The target was an ACT domain-containing protein from Pontibacter.

Target sequence: MQTLKIYTENKIGVLEKVTTVFTRNRVNIMTLNLRANALQELSLISVSADISQELAQKVIPQLKRIIEVADAKLKEGSKL

Starting nanobody, numbered sequentially along the chain: EVQLVESGGGLVQAGGSLRLSCVASGIALDLYAIAWYRQPPGNERDWVATIVSDYIRYADSVKGRFTVSRDNAKNTLYLQMNSLEPEDTATYYCWDYDNDIWGQGTLVTVSS

Predicted complex (target, then binder):
């Protein structure tokens, strides 16, 4: 189980773009949590999936190509 | 446990400069999204700036006057405030997006 942290601008359609990346890599999402706050322009999307660290590292650059994504990384302490 | 401690607030004349610090423990700041907020007296907290990795964004009201920087060796986030105006008077907080943890705040008062 790996958890990816995805920091995004709080814009319409960003969640669809993010989930499409997981679909393209044939990754089933086990949990997804979006924390958005009206006081700020940045949201945190936490995605957990049963994927290898190798596959997670392949997915991260694809997420970072999304214009609204500020960064994407593995959650601290996530391991195979 | 994650803790954020702000410091560097004080009284400054309009047009002056001040540098705030946010010292973190329990996290490595360069791995987390951290923001500066401020709460003017009698008002709600307003967003000031956010930094995550190389992504830095500022509220329109502070663009060109405020700069965020990070010293990873000291695990410290800085807010350099230049050309201060009375409207910048507020308690300034740093905030950790991941853990939803706020610092205690540091008061900045800008006199005319």
């Amino acid at each position: 189980m790996q958890t990816l942290k995805i920091y995004t601008e709080n814009k319409i359609g960003v969640l669809e773009k993010v989930t499409t990346v997981f679909t393209r890599n044939r990754v089933n999402i086990m949990t997804l949590n979006l924390r958005a706050n009206a006081l700020q322009e940045l949201s945190l999307i936490s995605v957990s999936a049963d994927i290898s660290q190798e596959l997670a590292q392949k997915v991260i650059p694809q997420l970072k190509r999304i214009i609204e994504v500020a960064d994407a990384k593995l959650k601290e302490g996530s391991k195979l | 446990e994650v803790q954020l401690v702000e410091s560097g607030g004080g009284l400054v004349q309009a047009g002056g400069s001040l540098r705030l610090s946010c010292v973190a423990s329990g996290i490595a700041l360069d791995l987390y999204a951290i923001a500066w907020y401020r709460q003017p007296p009698g008002n709600e907290r307003d967003w000031v700036a956010t930094i995550v990795s190389d992504y830095i964004r500022y509220a329109d009201s502070v663009k060109g006057r405020f700069t965020v920087s990070r010293d990873n060796a000291k695990n410290t986030l800085y807010l350099q405030m230049n050309s201060l105006e009375p409207e910048d008077t507020a308690t300034y907080y740093c905030w950790d997006y991941d853990n939803d943890i706020w610092g205690q705040g540091t008061l900045v008062t800008v006199s005319s």

All structures and binding outcomes described here were predicted by computation, and none was measured.

The first design combined V52H+W95L+Y97H. In the starting binder, the initial reference, V52 in CDR2 lay against target Y7. In CDR3, W95 rested on target Q40, while Y97 covered target Q40 and L42 and hydrogen-bonded to Q40 and R35. Together, the swaps severely compromised predicted affinity. The variant could not be placed reliably on the target, and no single swap could be blamed.

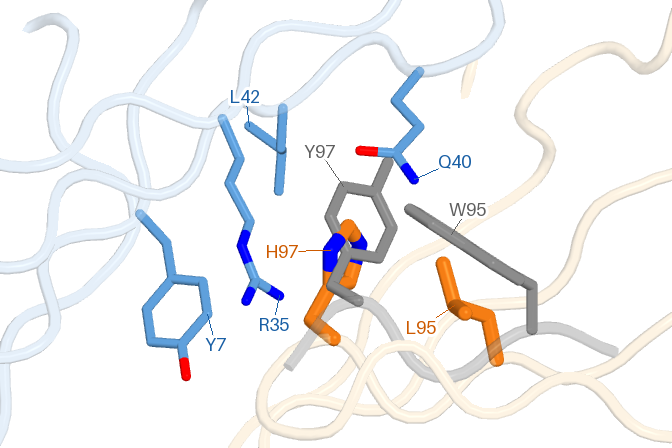
Y97H and W95L near target Y7, R35, Q40 and L42, with old side chains gray, new ones orange and target residues blue. These views use one predicted model apiece and draw its polar contacts as dashes; the description keeps to bonds found in a majority of the models.

Next came Y32H+Y55H+D100A. Binder Y32 in CDR1 had hydrogen-bonded to target E76. Y55 in CDR2 had bonded to target E9 and leaned on L42 and A70, and D100 in CDR3 had only grazed target R35. The computed verdict was a gain in affinity, and this design became the reference. Both histidines made only light contact, but A100 settled against R35. Binder R57 gained a salt bridge to target E9, and T50 a hydrogen bond to target E41, although S53 lost its bond to target K73. Smaller side chains may have let their neighbors fit better.

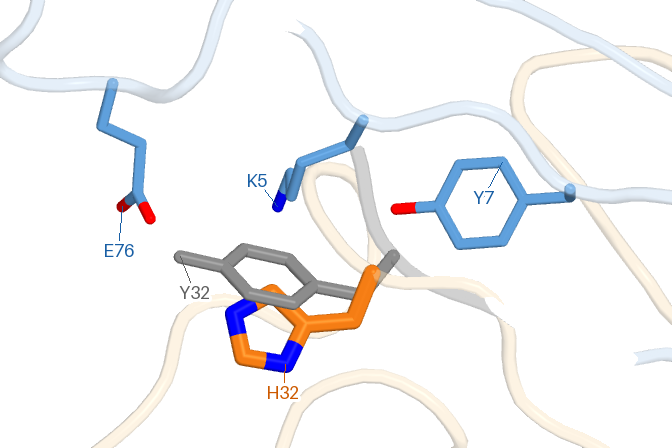
Y32H beside target K5, Y7 and E76.

V52N+S53V+D98A altered V52, which touched target Y7 and D71, and S53, which hydrogen-bonded to D71. It also replaced CDR3's D98, which paired with target K5 and hydrogen-bonded to Y7 and, through backbone, R35. The variant was predicted to bind far less avidly than the reference. No dependable arrangement emerged. Removing the polar groups at 53 and 98 could have contributed, as could asparagine at 52.

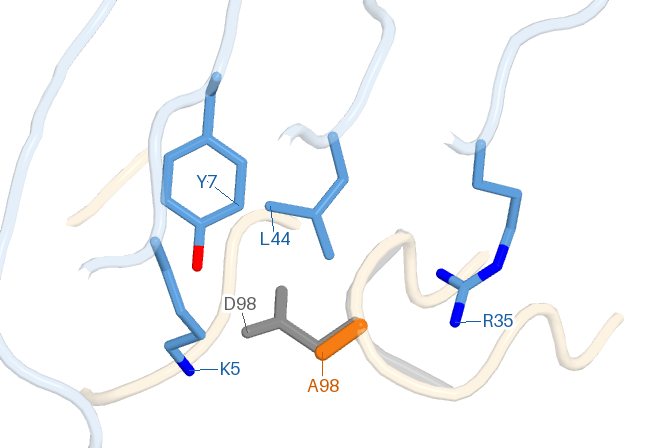
D98A laid onto the earlier design's pose, near target K5, Y7, R35 and L44.

A28S changed a CDR1 residue with no lasting target contact. The modelled association was about as strong as in the reference, which was retained. Serine also stayed clear of the target, presumably leaving its hydroxyl without a partner there. Binder D98 lost its packing against target K5 at no evident cost.

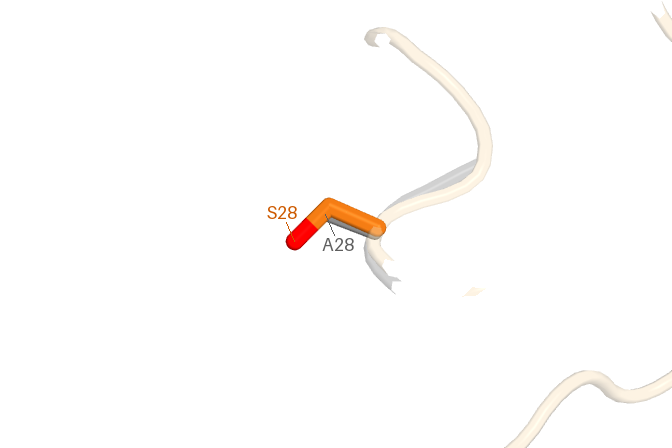
A28S, with no target residue close enough to be drawn.

D54T+H55Y+A100D changed CDR2's D54, which had no regular target partner, and reversed the earlier swaps at H55, lightly touching target A70, and A100, resting on target R35. Predicted engagement was reduced relative to the reference. T54 remained out of contact, and Y55 regained target E9, but D100 only brushed R35 despite its opposite charge. Binder Y37 and T50 lost their hydrogen bonds to target E41, and Y37 left target Q40. The restored bond to E9 apparently did not offset this looser hold.

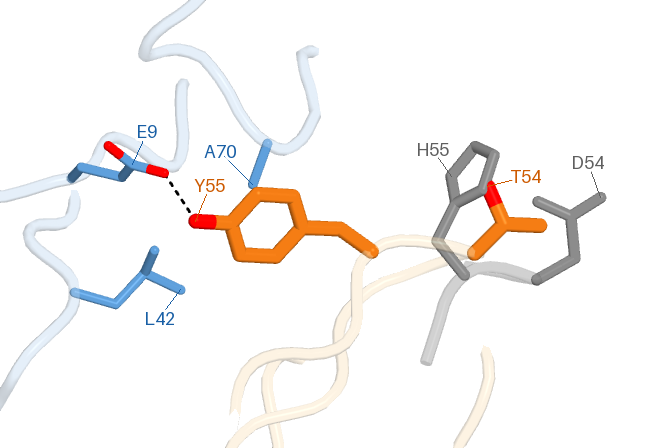
H55Y and D54T near target E9, L42 and A70.

D98W replaced the binder aspartate that engaged target K5, Y7 and R35. On its own, the swap sharply lowered computed affinity. The binding geometry became uncertain. Tryptophan removed the negative charge and added a large ring, probably a poor match for a site offering a lysine and a tyrosine hydroxyl.

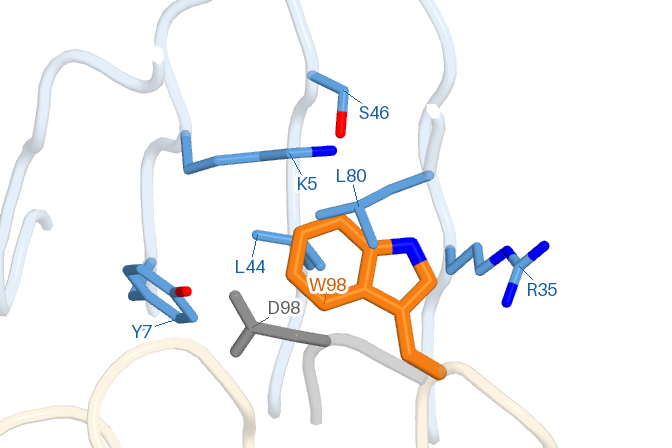
D98W among target K5, Y7, R35 and L44.

A33P altered a CDR1 alanine lying against target Y7. The prediction pointed to a loss in affinity. Proline still touched Y7, and binder D98 gained a salt bridge to target K73. However, binder V52 left Y7, and Y97 lost its contact with target Q40 and its bond to the E41 backbone. The rigid ring may have shifted the surrounding loops.

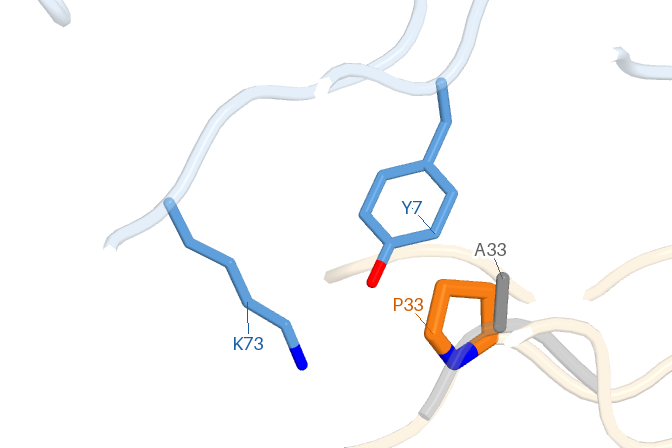
A33P beside target Y7 and K73.

V52K exchanged the binder valine that sat against target Y7 and D71. This variant was expected to bind much less avidly than the reference, and it had no well-defined position on the target. Although lysine could in principle pair with D71, its long side chain probably lacked room.

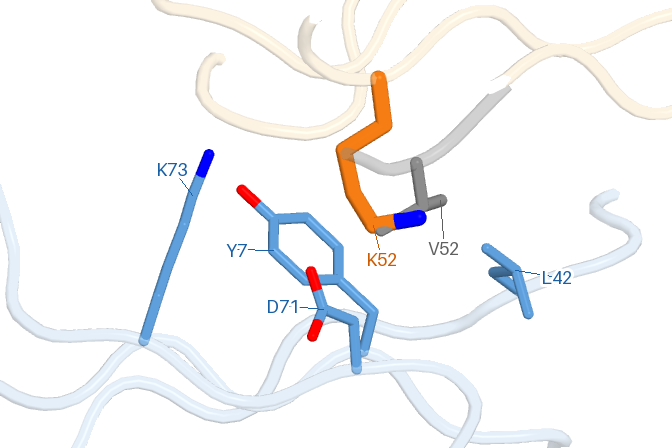
V52K near target Y7, L42, D71 and K73.

R57H+Y97H+A100E involved CDR2's R57, which formed salt bridges with target E9 and E41, and A100, which touched target R35. Y97 had covered target Q40 and L42 and bonded to the backbone of E41 and L42. The modelled association was far weaker than in the reference. No trustworthy complex formed. Histidine would poorly reproduce either arginine's charge or tyrosine's reach, though the swaps could not be judged separately.

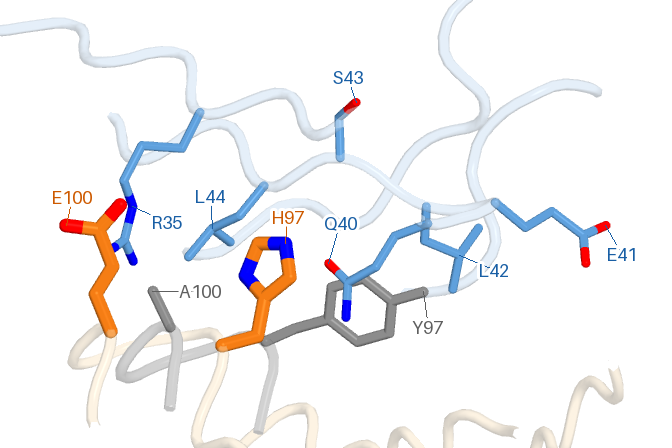
Y97H and A100E near target R35, Q40, E41 and L42.

V52T+S53P+Y58P lay entirely in CDR2. V52 had touched target Y7 and D71, S53 had hydrogen-bonded to D71, and Y58 had no consistent target contact. Predicted engagement improved, making this design the reference. T52 both touched and hydrogen-bonded to D71, P53 skimmed the target, and P58 stayed away. Binder D54 now formed a salt bridge with target K64 and a backbone bond to D71, despite the like charges of the aspartates. Threonine supplied a hydroxyl within a valine-like shape, and the prolines may have reshaped the loop, but the credit belonged to the combination.

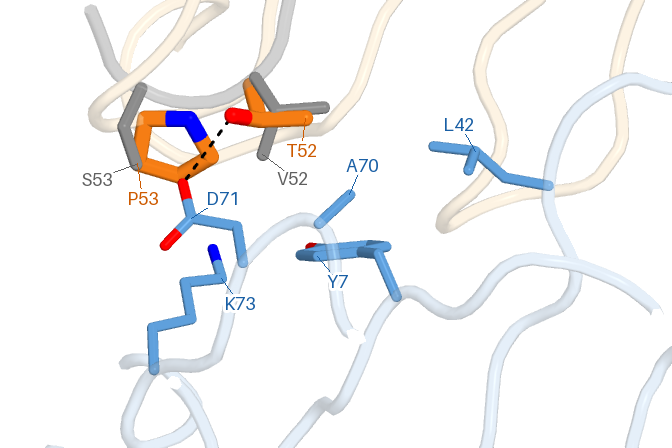
V52T and S53P near target Y7, A70, D71 and K73.

T52R replaced the binder threonine newly bonded to target D71. Introduced alone, it greatly compromised predicted affinity, and the binder's placement became unreliable. As with lysine, an attractive charge apparently could not make up for excess length.

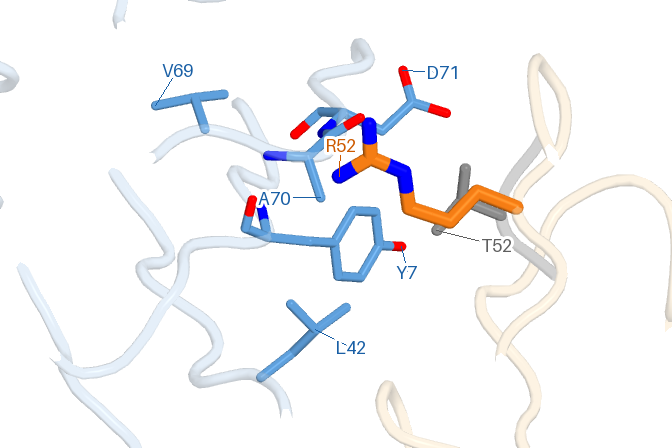
T52R laid onto the earlier design's pose, near target Y7, L42, A70 and D71.

T52H changed the same D71-facing threonine. The computed result was a large loss in affinity, again without a credible binding geometry. Histidine can hydrogen-bond and is usually uncharged, so size or shape seemed a better explanation than charge for the losses at this position.

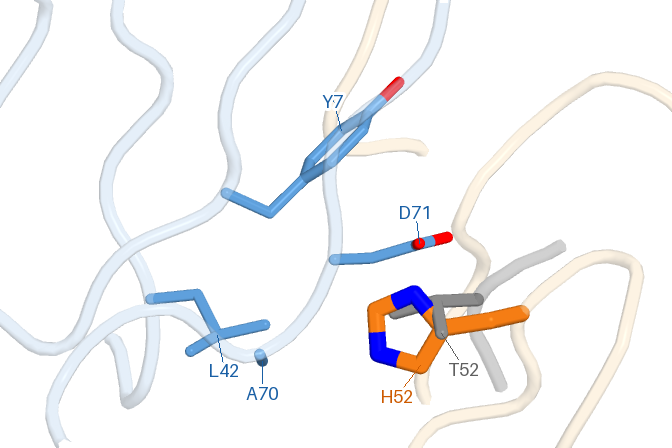
T52H near target Y7, L42, A70 and D71.

P53A+R57K+Y97F altered P53, which lightly met target Y7, D71 and K73, and R57, which bridged target E9 and E41 and touched A70. Y97 had been holding the target's Q40–L42 loop. The variant was predicted to bind far less avidly than the reference, and its position could not be established. Each swap looked conservative, yet together they removed a backbone constraint, arginine's broad charged group and tyrosine's hydroxyl. Any of these might have mattered.

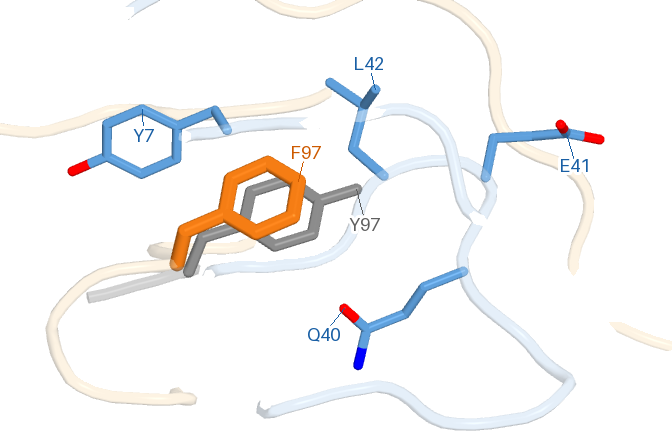
Y97F beside target Y7, Q40, E41 and L42.

H55Y restored the original tyrosine where the binder's histidine now rested on target D71. The modelled association was much weaker than in the reference. Y55 lay on target A70 instead, binder R57 lost its own contact with A70, and binder L31 left target E76. The larger ring may have displaced R57 while giving up D71. This isolated swap supported histidine at 55, at least in the remodelled loop.

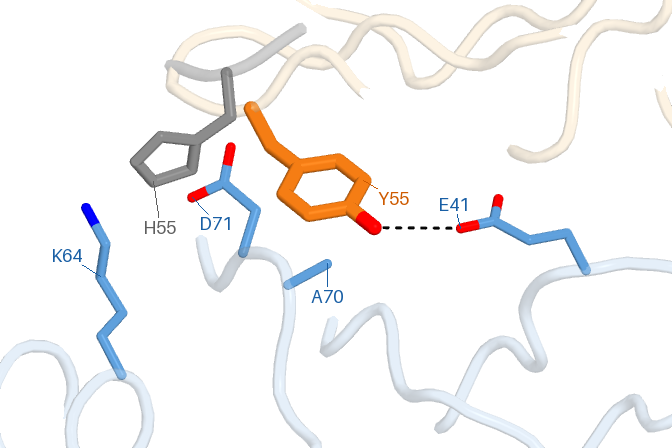
H55Y near target E41, K64, A70 and D71.

T50H+D98I+A100V changed CDR2's T50, hydrogen-bonded to target E41, and A100, lying on target R35. It also replaced D98, which now paired with target K5 and K73 and bonded to Y7. Predicted engagement fell steeply relative to the reference, and no settled complex emerged. The outcome fitted a need for aspartate at 98, although added bulk at 50 or 100 could also have interfered.

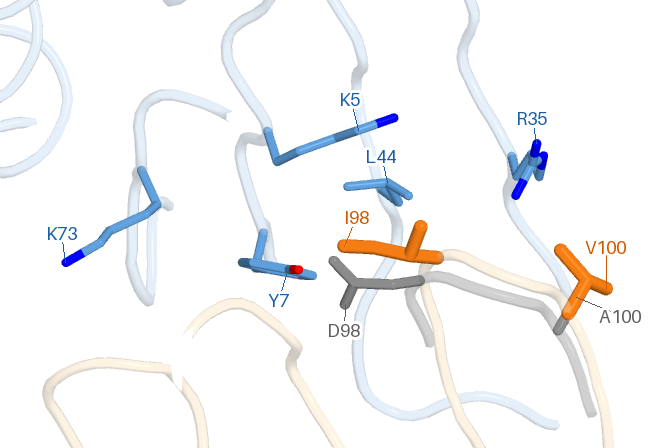
D98I and A100V near target K5, Y7, R35 and K73.

L31G altered a CDR1 leucine that leaned on target E76 and bonded through backbone to target K73. The swap improved computed affinity, and the design became the reference. Glycine kept the bond to K73 and gave up E76. Binder P53 now sat firmly on target Y7, while D98 lost its salt bridge to target K5. A hydrophobic side chain beside glutamate may have offered little, and glycine's flexibility may have let the loops settle.

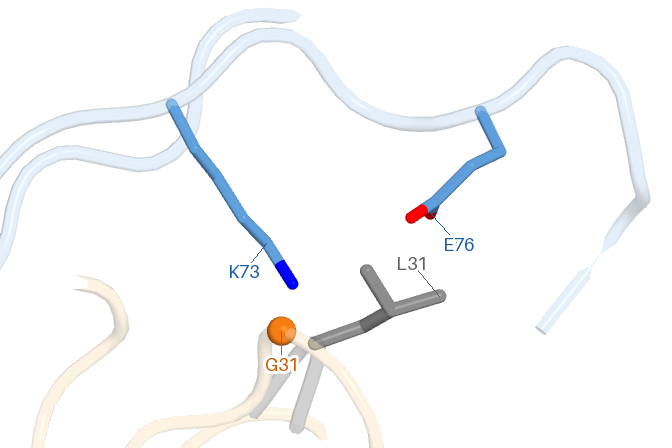
L31G beside target K73 and E76.

D54E+H55Y+R57K changed D54, which engaged target K64 and D71, H55, which touched D71, and R57, which bridged target E9 and E41 and touched A70. The prediction indicated a large loss in affinity. E54 preserved the aspartate's contacts, and Y55 moved to A70 and hydrogen-bonded to E41. K57 made no salt bridge, and binder P53 lost its packing on target Y7 and D71, though D98 regained target K5. Tyrosine at 55 had already been costly alone, and losing arginine's bridges plausibly added to the damage.

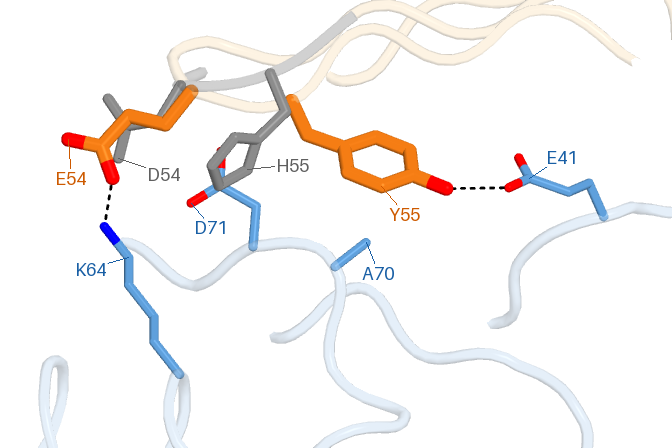
D54E and H55Y near target E41, K64, A70 and D71.

The best design overall carried L31G+Y32H+V52T+S53P+Y55H+Y58P+D100A. It was predicted to bind far better than the starting nanobody, with a confidently modelled interface.

Final sequence: EVQLVESGGGLVQAGGSLRLSCVASGIALDGHAIAWYRQPPGNERDWVATITPDHIRPADSVKGRFTVSRDNAKNTLYLQMNSLEPEDTATYYCWDYDNAIWGQGTLVTVSS

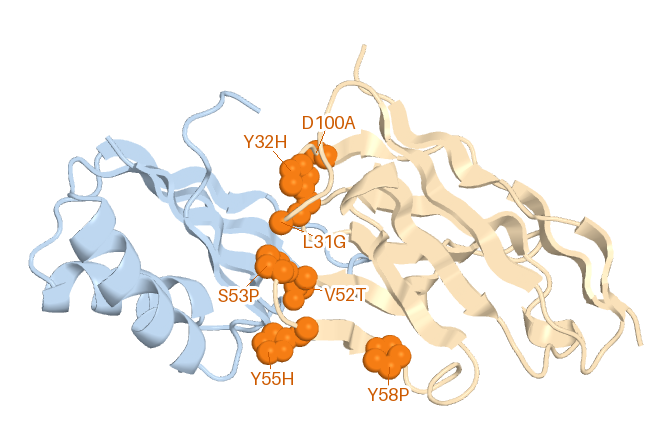
The final complex, with the target pale blue, the binder pale orange and side chains that differ from the start shown as orange spheres.

The predictions favored compact binder residues against the target strands bearing Y7, D71 and K73. Position 52 suited a small, branched side chain, with threonine able to bond to D71, whereas lysine, arginine and histidine each did badly. Glycine was preferred to leucine at 31, alanine to proline at 33, and histidine to tyrosine at 55. P53 against target Y7 and D71, and A100 against target R35, fitted this pattern but arrived only in combinations.

Around these close contacts, the predictions favored complementary charges: binder D98 beside target K73 and Y7, D54 facing target K64, and R57 spanning target E9 and E41. The target's Q40–L42 loop was held by the binder's aromatic Y37, W47, W95 and Y97, together with T50. Every design that replaced R57, Y97 or D98 fared much worse, though only D98 was tested alone. The main things to avoid were bulk at 52 and 55, a hydrophobic replacement for D98 and, less certainly, even conservative substitutes for R57 and Y97.